# Minibinder designs against a PepSY domain-containing protein

The target is a PepSY domain-containing protein from Ignavibacteria.

Target sequence: MTALKTLLLLTFVCCININAQFDIDKIMTIEFSSSSQEIKNLYQNITWEEKSSERGSSLSYYDWLEPNSLRISFSFNTKNEMTIKSITNGKRNETDAKKVFEQIKALAQNKLGKKFEEKSFFGVDLKIWKSDPRFDVLLTTKDDRASLVIAKKGSLPMI

Starting binder: SEIEKLIKELAKLLKKLFKPYKIDPNFLKTPIKFSDDDSYDEFMAFLIIVIVSYYIYKLKKAKGNPKKLKKILKQFIKFAKSVLKQVQ

Backbone model:
């Protein structure tokens, strides 16, 4: 009895820790009008990484899309306006980039459909969804980085 | 020739583009290790590298076809100008 109760408690604790999954819909619904503080208020128990440069700032954290680590970022211009939301491989190496790329590609195609522009060749991929008037979505990979980027309409160069 | 003029224009634009983003053109020969920094600047550097690699590949495939070379060069120049406009 005591051993079984201990096992059930350990199993329950392990299940709680395993159940966190990345939610693309939550990322997609965060408005570009959100401030960095509003973003921090949406997530409890997050270790935020904040960075600044002369061209803006970013707010980042790690998440999971089992079995892979993700890095989620919100990027702001010098007027503190969010321009980019991004999802990248959490571990920066080619093996993890390839695995994460296939996962985020499946999510993007399920969410956005099959009508995309493509600039792809061996080892490099770029898929672009432009139909929504509010944003563009870029799915891209090269070398040790894979990215799914939701960019505010007009914030990226012509592609 | 027109192709030579387009190549010279492209080379000038790429120099202007690579300098502020500190892009080493050696990425054409060797894989890059991208930083963990996901700032706008680092994403822009990553995007520039991806698209330049794509156009270089397209130019290599179009070798021997002046019509395709000209078309690809004009598209590549248009992209480079678009990025330079955004950094202004």

All structures and binding effects here are computed, not measured.

## 1. S35W+D41R

The binder's loop residue S35 makes a backbone hydrogen bond to target R92, while D41, in helix 2, hydrogen-bonds to target S53 and rests against R55. Against the starting design, S35W+D41R likely loses on binding.

The binder shifts, and its loop releases target D143 and D144. W35 settles on target S147 and V149, while R41 stays beside R55 without the S53 bond. Tryptophan's bulk or repulsion between the arginines could be responsible.

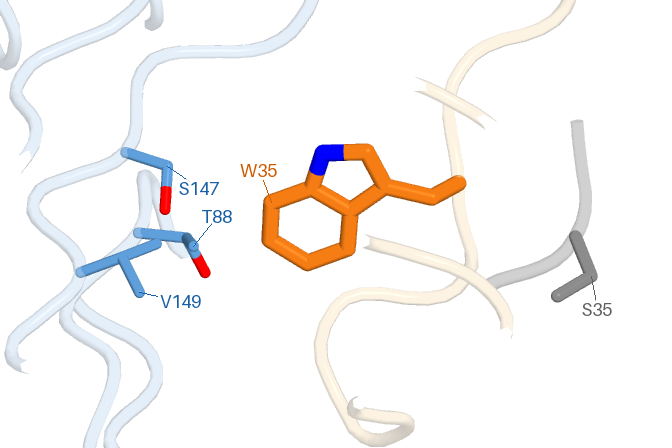
S35W near target T88, S147 and V149, with the old binder superimposed on the new pose, the old side chain gray, the new one orange and target residues blue. In every panel, a dashed line is a polar contact in that particular model; the text counts only contacts that most of the models share.

## 2. P20R+F46E

P20, in helix 1, grazes target R55, and F46, in helix 2, lies against target T140, T141 and R145. The P20R+F46E interface is likely far worse than that of the current lead, still the starting design.

No reliable pose emerges. Putting a charge where an aromatic ring covers the target's strands is a plausible cause, but R20 may contribute too.

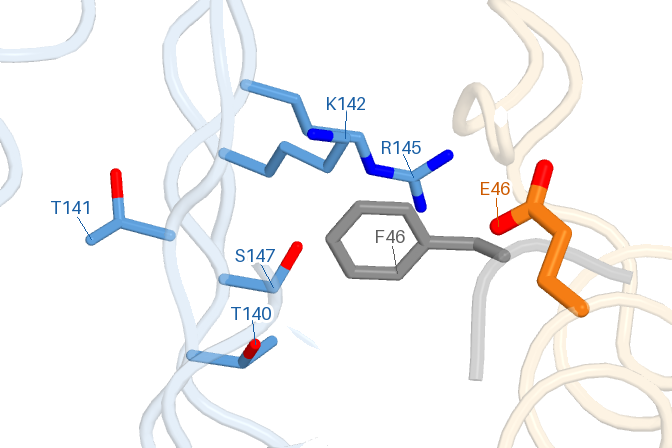
F46E with target T140, T141, K142, R145 and S147.

## 3. F27Y+K78F

Loop residue F27 brushes target K142, and K78, in helix 3, has no stable contact. The predicted verdict on F27Y+K78F is detrimental.

Neither new side chain engages the target consistently. The binder moves, gaining packing on target F122, T140 and T141 but losing its loop's backbone bonds to D143 and D144. The contacts do not explain the move.

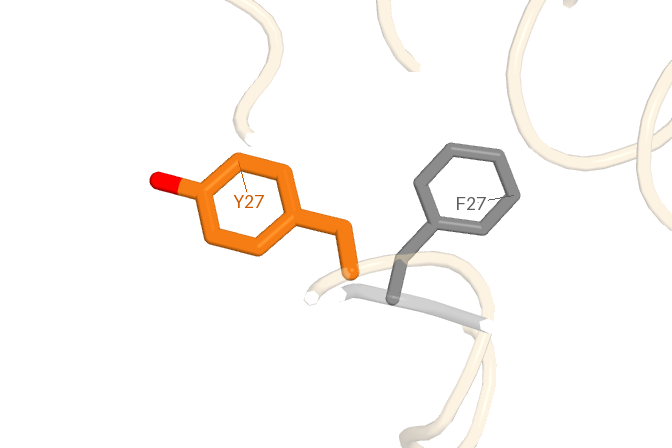
F27Y, with the old binder superimposed on the new pose and no target residue near enough to draw.

## 4. D36L

D36, in the loop, forms a salt bridge with target R92 and a backbone hydrogen bond to R71. D36L is expected to weaken the complex greatly.

L36 sits on target T140 and S147 instead, and the displaced binder again loses its bonds to D143 and D144. Leucine probably seeks a less charged surface than the arginine patch and pulls the loop with it.

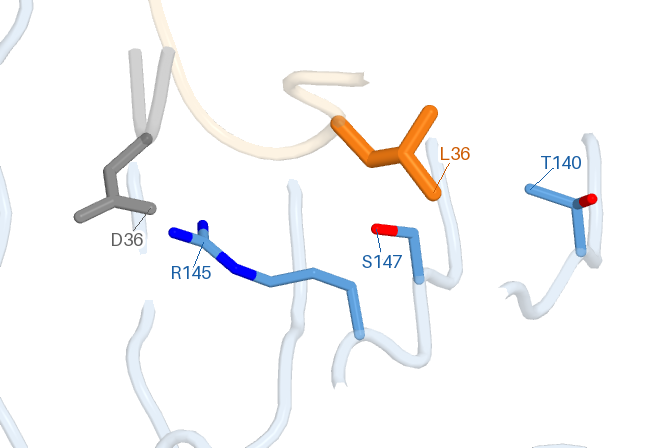
D36L near target T140, R145 and S147, with the old binder superimposed on the new pose.

## 5. D36E

The same aspartate, which links to target R71 and R92, is lengthened by one carbon. Against the current lead, D36E likely wins on binding by a wide margin.

E36 lies along target R92 and hydrogen-bonds to its backbone. Binder F27 gains a backbone bond to target K142 and L28 meets target F122, although D38 loses its salt bridge to R71 and its bond to S73. Replacing aspartate with another polar residue may let the whole loop settle better. D36E becomes the current lead.

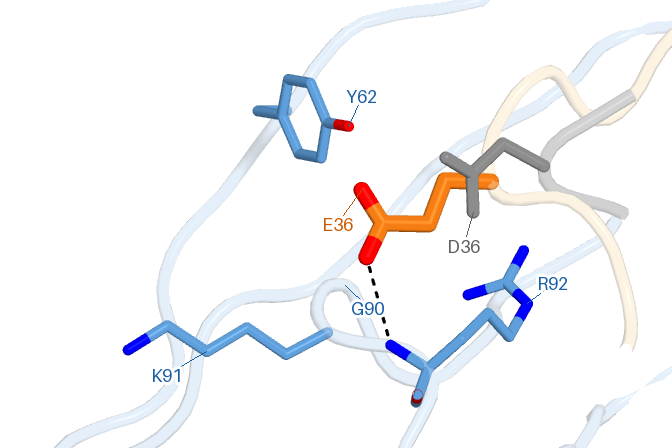
D36E with target Y62, G90, K91 and R92.

## 6. D38P

Loop residue D38 forms salt bridges with target R92 and R145, touches R71 and bonds to S58 through the backbone. The D38P interface is likely worse than the current lead's.

P38 offers only a backbone bond to target S75, and the binder shifts, breaking F27's bond to K142. Proline removes the charge that complements the arginines and restricts the backbone, and either could account for the loss.

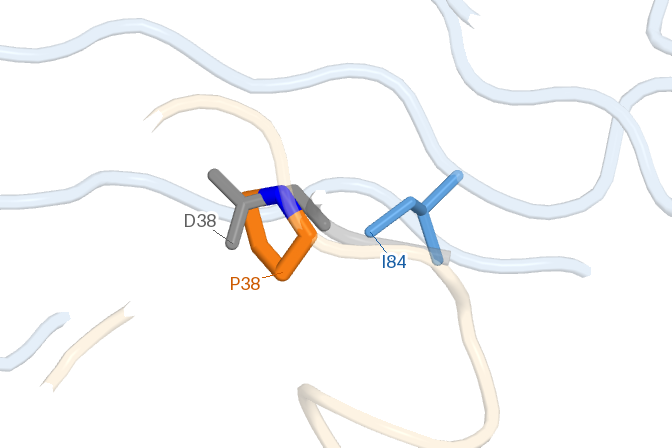
D38P near target I84, with the old binder superimposed on the new pose.

## 7. I32V+Y54L

I32, in the loop, makes a backbone bond to target D143, and Y54, in helix 2, rests on target K119, F121 and I159. The predicted verdict on I32V+Y54L is beneficial.

V32 keeps the backbone bond, L54 still covers K119 and F121, and binder D38 regains its bond to target S73. Smaller hydrophobic side chains may fit more easily, though neither mutation can be credited alone. Both join D36E in the current lead.

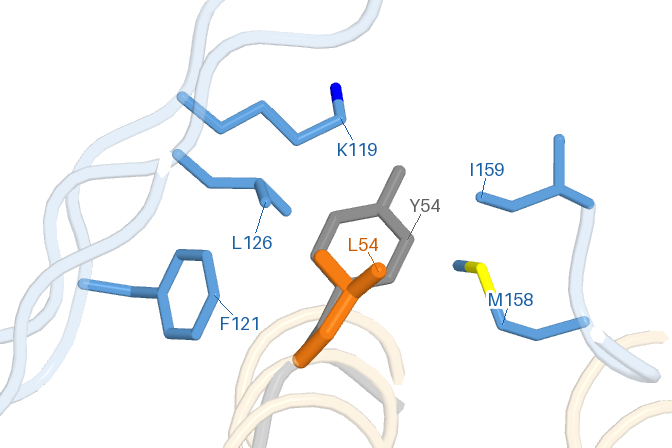
Y54L with target K119, F121, L126, M158 and I159.

## 8. S82T

S82, in helix 3, sits against target P157. S82T is expected to leave the complex about as stable as before.

T82 touches the same proline, and its extra methyl group apparently finds nothing more to cover. The current lead keeps serine.

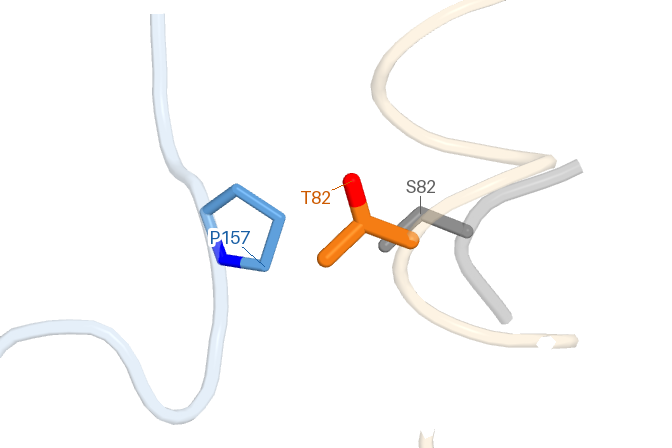
S82T with target P157.

## 9. V87I

V87, near the end of helix 3, leans on target R55. Against the current lead, V87I likely ties on binding.

I87 makes the same contact, suggesting that either branched side chain can cover the nonpolar part of the arginine. Valine stays.

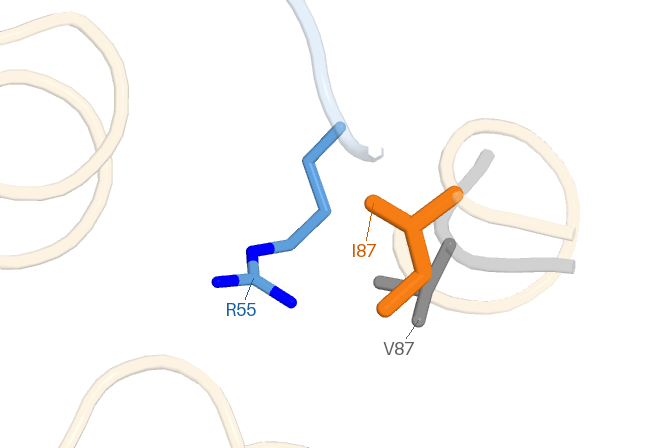
V87I with target R55.

## 10. E36W+Y55S

E36 runs along target R92 and bonds to its backbone, while the binder's Y55, in helix 2, skims target M158. The E36W+Y55S interface is likely worse than the current lead's.

W36 touches R92 without the hydrogen bond, and S55 remains marginal. The neighbouring S35 and D37 lose their backbone bonds to target R92 and R71. A bulky ring may disturb this polar loop, although Y55S could share the blame.

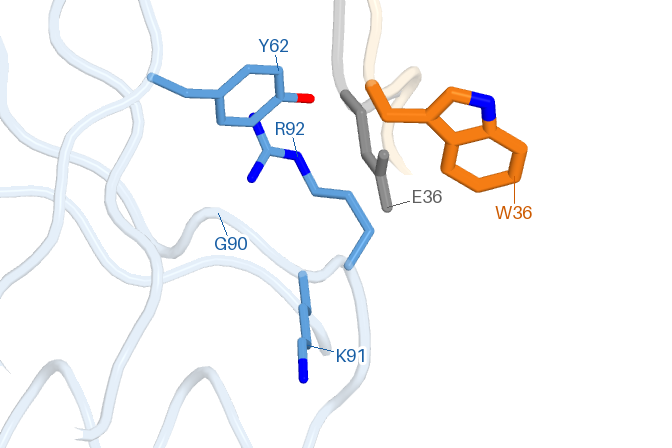
E36W with target Y62, G90, K91 and R92.

## 11. E42S+V87I

E42, in helix 2, has no lasting contact, and V87 rests on target R55. The predicted verdict on E42S+V87I is inconsequential.

S42 just reaches target R145, and I87 stays on R55. Binder D38 trades its bond to target S73 for a salt bridge with R71. Since V87I alone also ties, E42 probably contributes little. Neither mutation is kept.

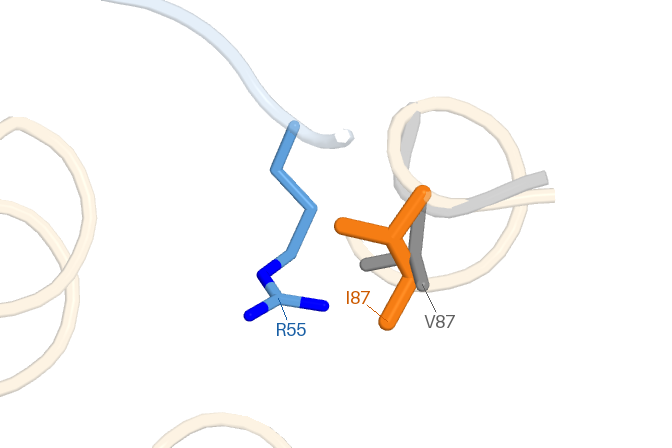
V87I with target R55.

## 12. S39F+D41G

S39, at the loop's end, touches target K51, while D41 now has a salt bridge with target R55 as well as its S53 bond. S39F+D41G is expected to weaken the complex greatly.

F39 lies on target R71 and S73, and G41 makes no stable contact. The loop loses backbone bonds to target K142 and D144. The ring may crowd the polar patch, while glycine removes the carboxylate and may loosen the start of helix 2.

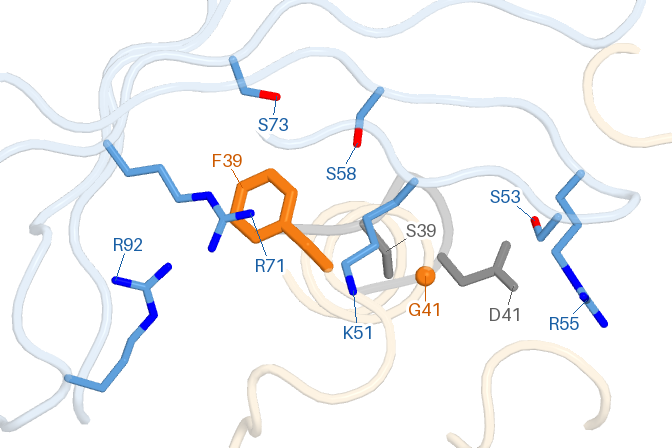
S39F+D41G with target K51, S53, R55, S58, R71, S73 and R92.

## 13. P20L+S82T

P20 lies at the fringe of target R55, and S82 contacts target P157. Against the current lead, P20L+S82T likely ties on binding.

L20 meets R55 more fully and T82 stays on P157, while binder D37 loses its backbone bond to target R71. Extra packing at this edge seems to bring little net gain, and the lead is unchanged.

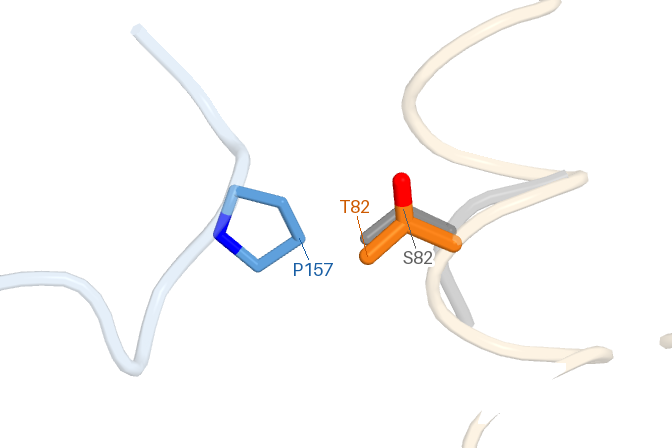
S82T with target P157.

## 14. Y21F

Y21, in helix 1, lies against target R55. The Y21F interface is likely on a par with the current lead's.

F21 preserves the contact, which suggests that the hydroxyl is dispensable. Tyrosine is retained.

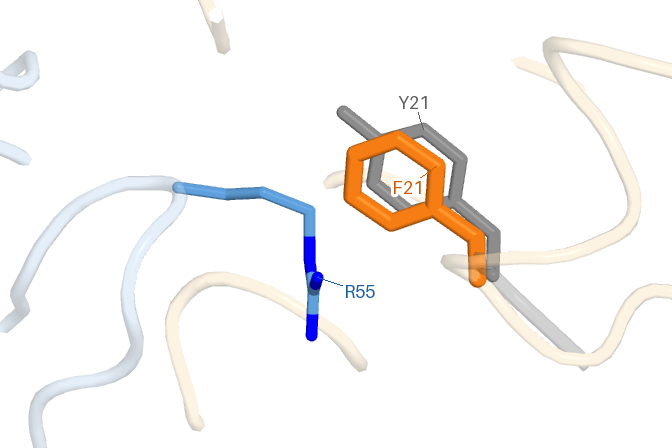
Y21F with target R55.

## 15. E36S+I56V

E36 holds the backbone of target R92, and I56, in helix 2, contacts target F122. The predicted verdict on E36S+I56V is inconsequential.

S36 only brushes target Y62 and R92, V56 stays on F122, and binder F34 picks up packing on R92. Unless the mutations offset each other, glutamate's charge and hydrogen bond are not essential, and the earlier gain may owe much to removing aspartate. The lead keeps E36 and I56.

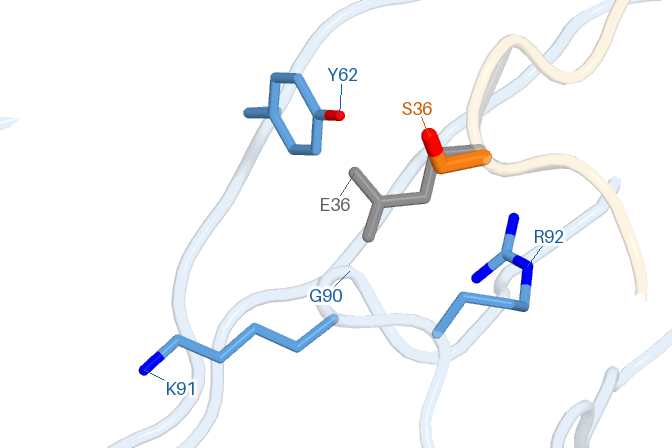
E36S with target Y62, G90, K91 and R92.

## 16. D41Y

D41 links target S53 and R55 through a hydrogen bond and a salt bridge. D41Y is expected to weaken the complex.

Y41 lies against R55 and hydrogen-bonds to it, but the salt bridge and S53 bond disappear, as does binder Y21's contact with R55. This isolated mutation suggests that the site prefers a compact acid, consistent with the losses in the designs containing D41R and D41G.

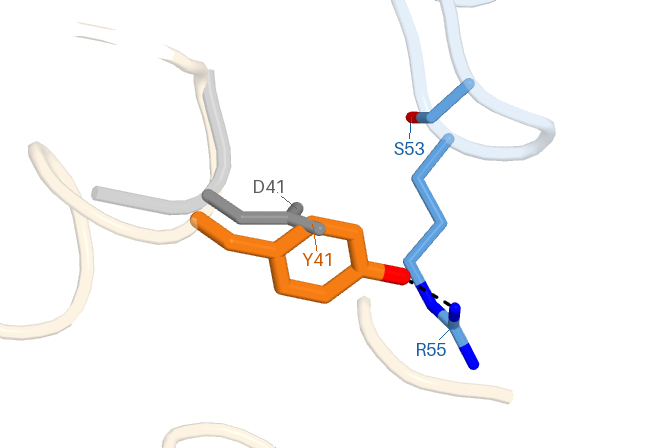
D41Y with target S53 and R55.

## The best design and what the target wants

Design 7, carrying I32V+D36E+Y54L, is the best overall. It is predicted to bind far better than the starting design, with a confidently modelled interface.

Final binder: SEIEKLIKELAKLLKKLFKPYKIDPNFLKTPVKFSEDDSYDEFMAFLIIVIVSLYIYKLKKAKGNPKKLKKILKQFIKFAKSVLKQVQ

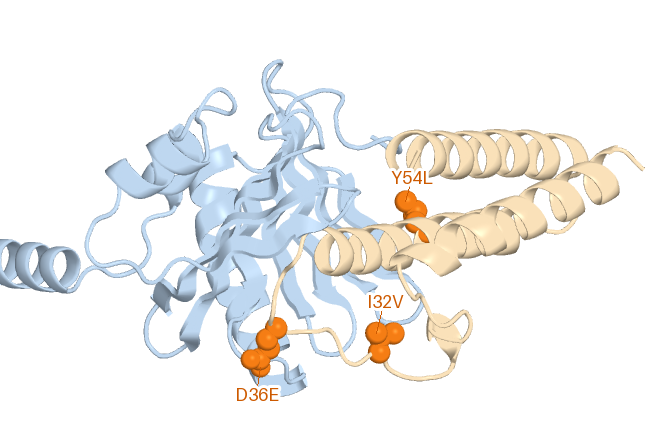
The final complex, with the target pale blue, the binder pale orange and side chains that differ from the start as orange spheres.

The predictions favor short acidic side chains facing the target's arginines: binder D38 against R92 and R145, and D41 against R55 and S53. Position 36 favors glutamate over aspartate, appears to tolerate serine, and fares poorly in designs with leucine or tryptophan. The binder's loop also holds target K142, D143 and D144 through backbone bonds at F27, V32 and F34, and several designs predicted to be weaker lose part of that grip.

The favored design supplies hydrophobic side chains along helix 2: F43 on target I84 and V149, F46 on T140 and R145, and L54, I56 and Y57 around F121 and F122. Most of these are not tested individually. Conservative changes at binder positions 21, 82 and 87 make little predicted difference.

The predictions argue against proline at 38, replacing D41, and large hydrophobic residues at 36. On evidence from paired mutations only, they also discourage bulky rings at 35 and 39 and a charge at 46.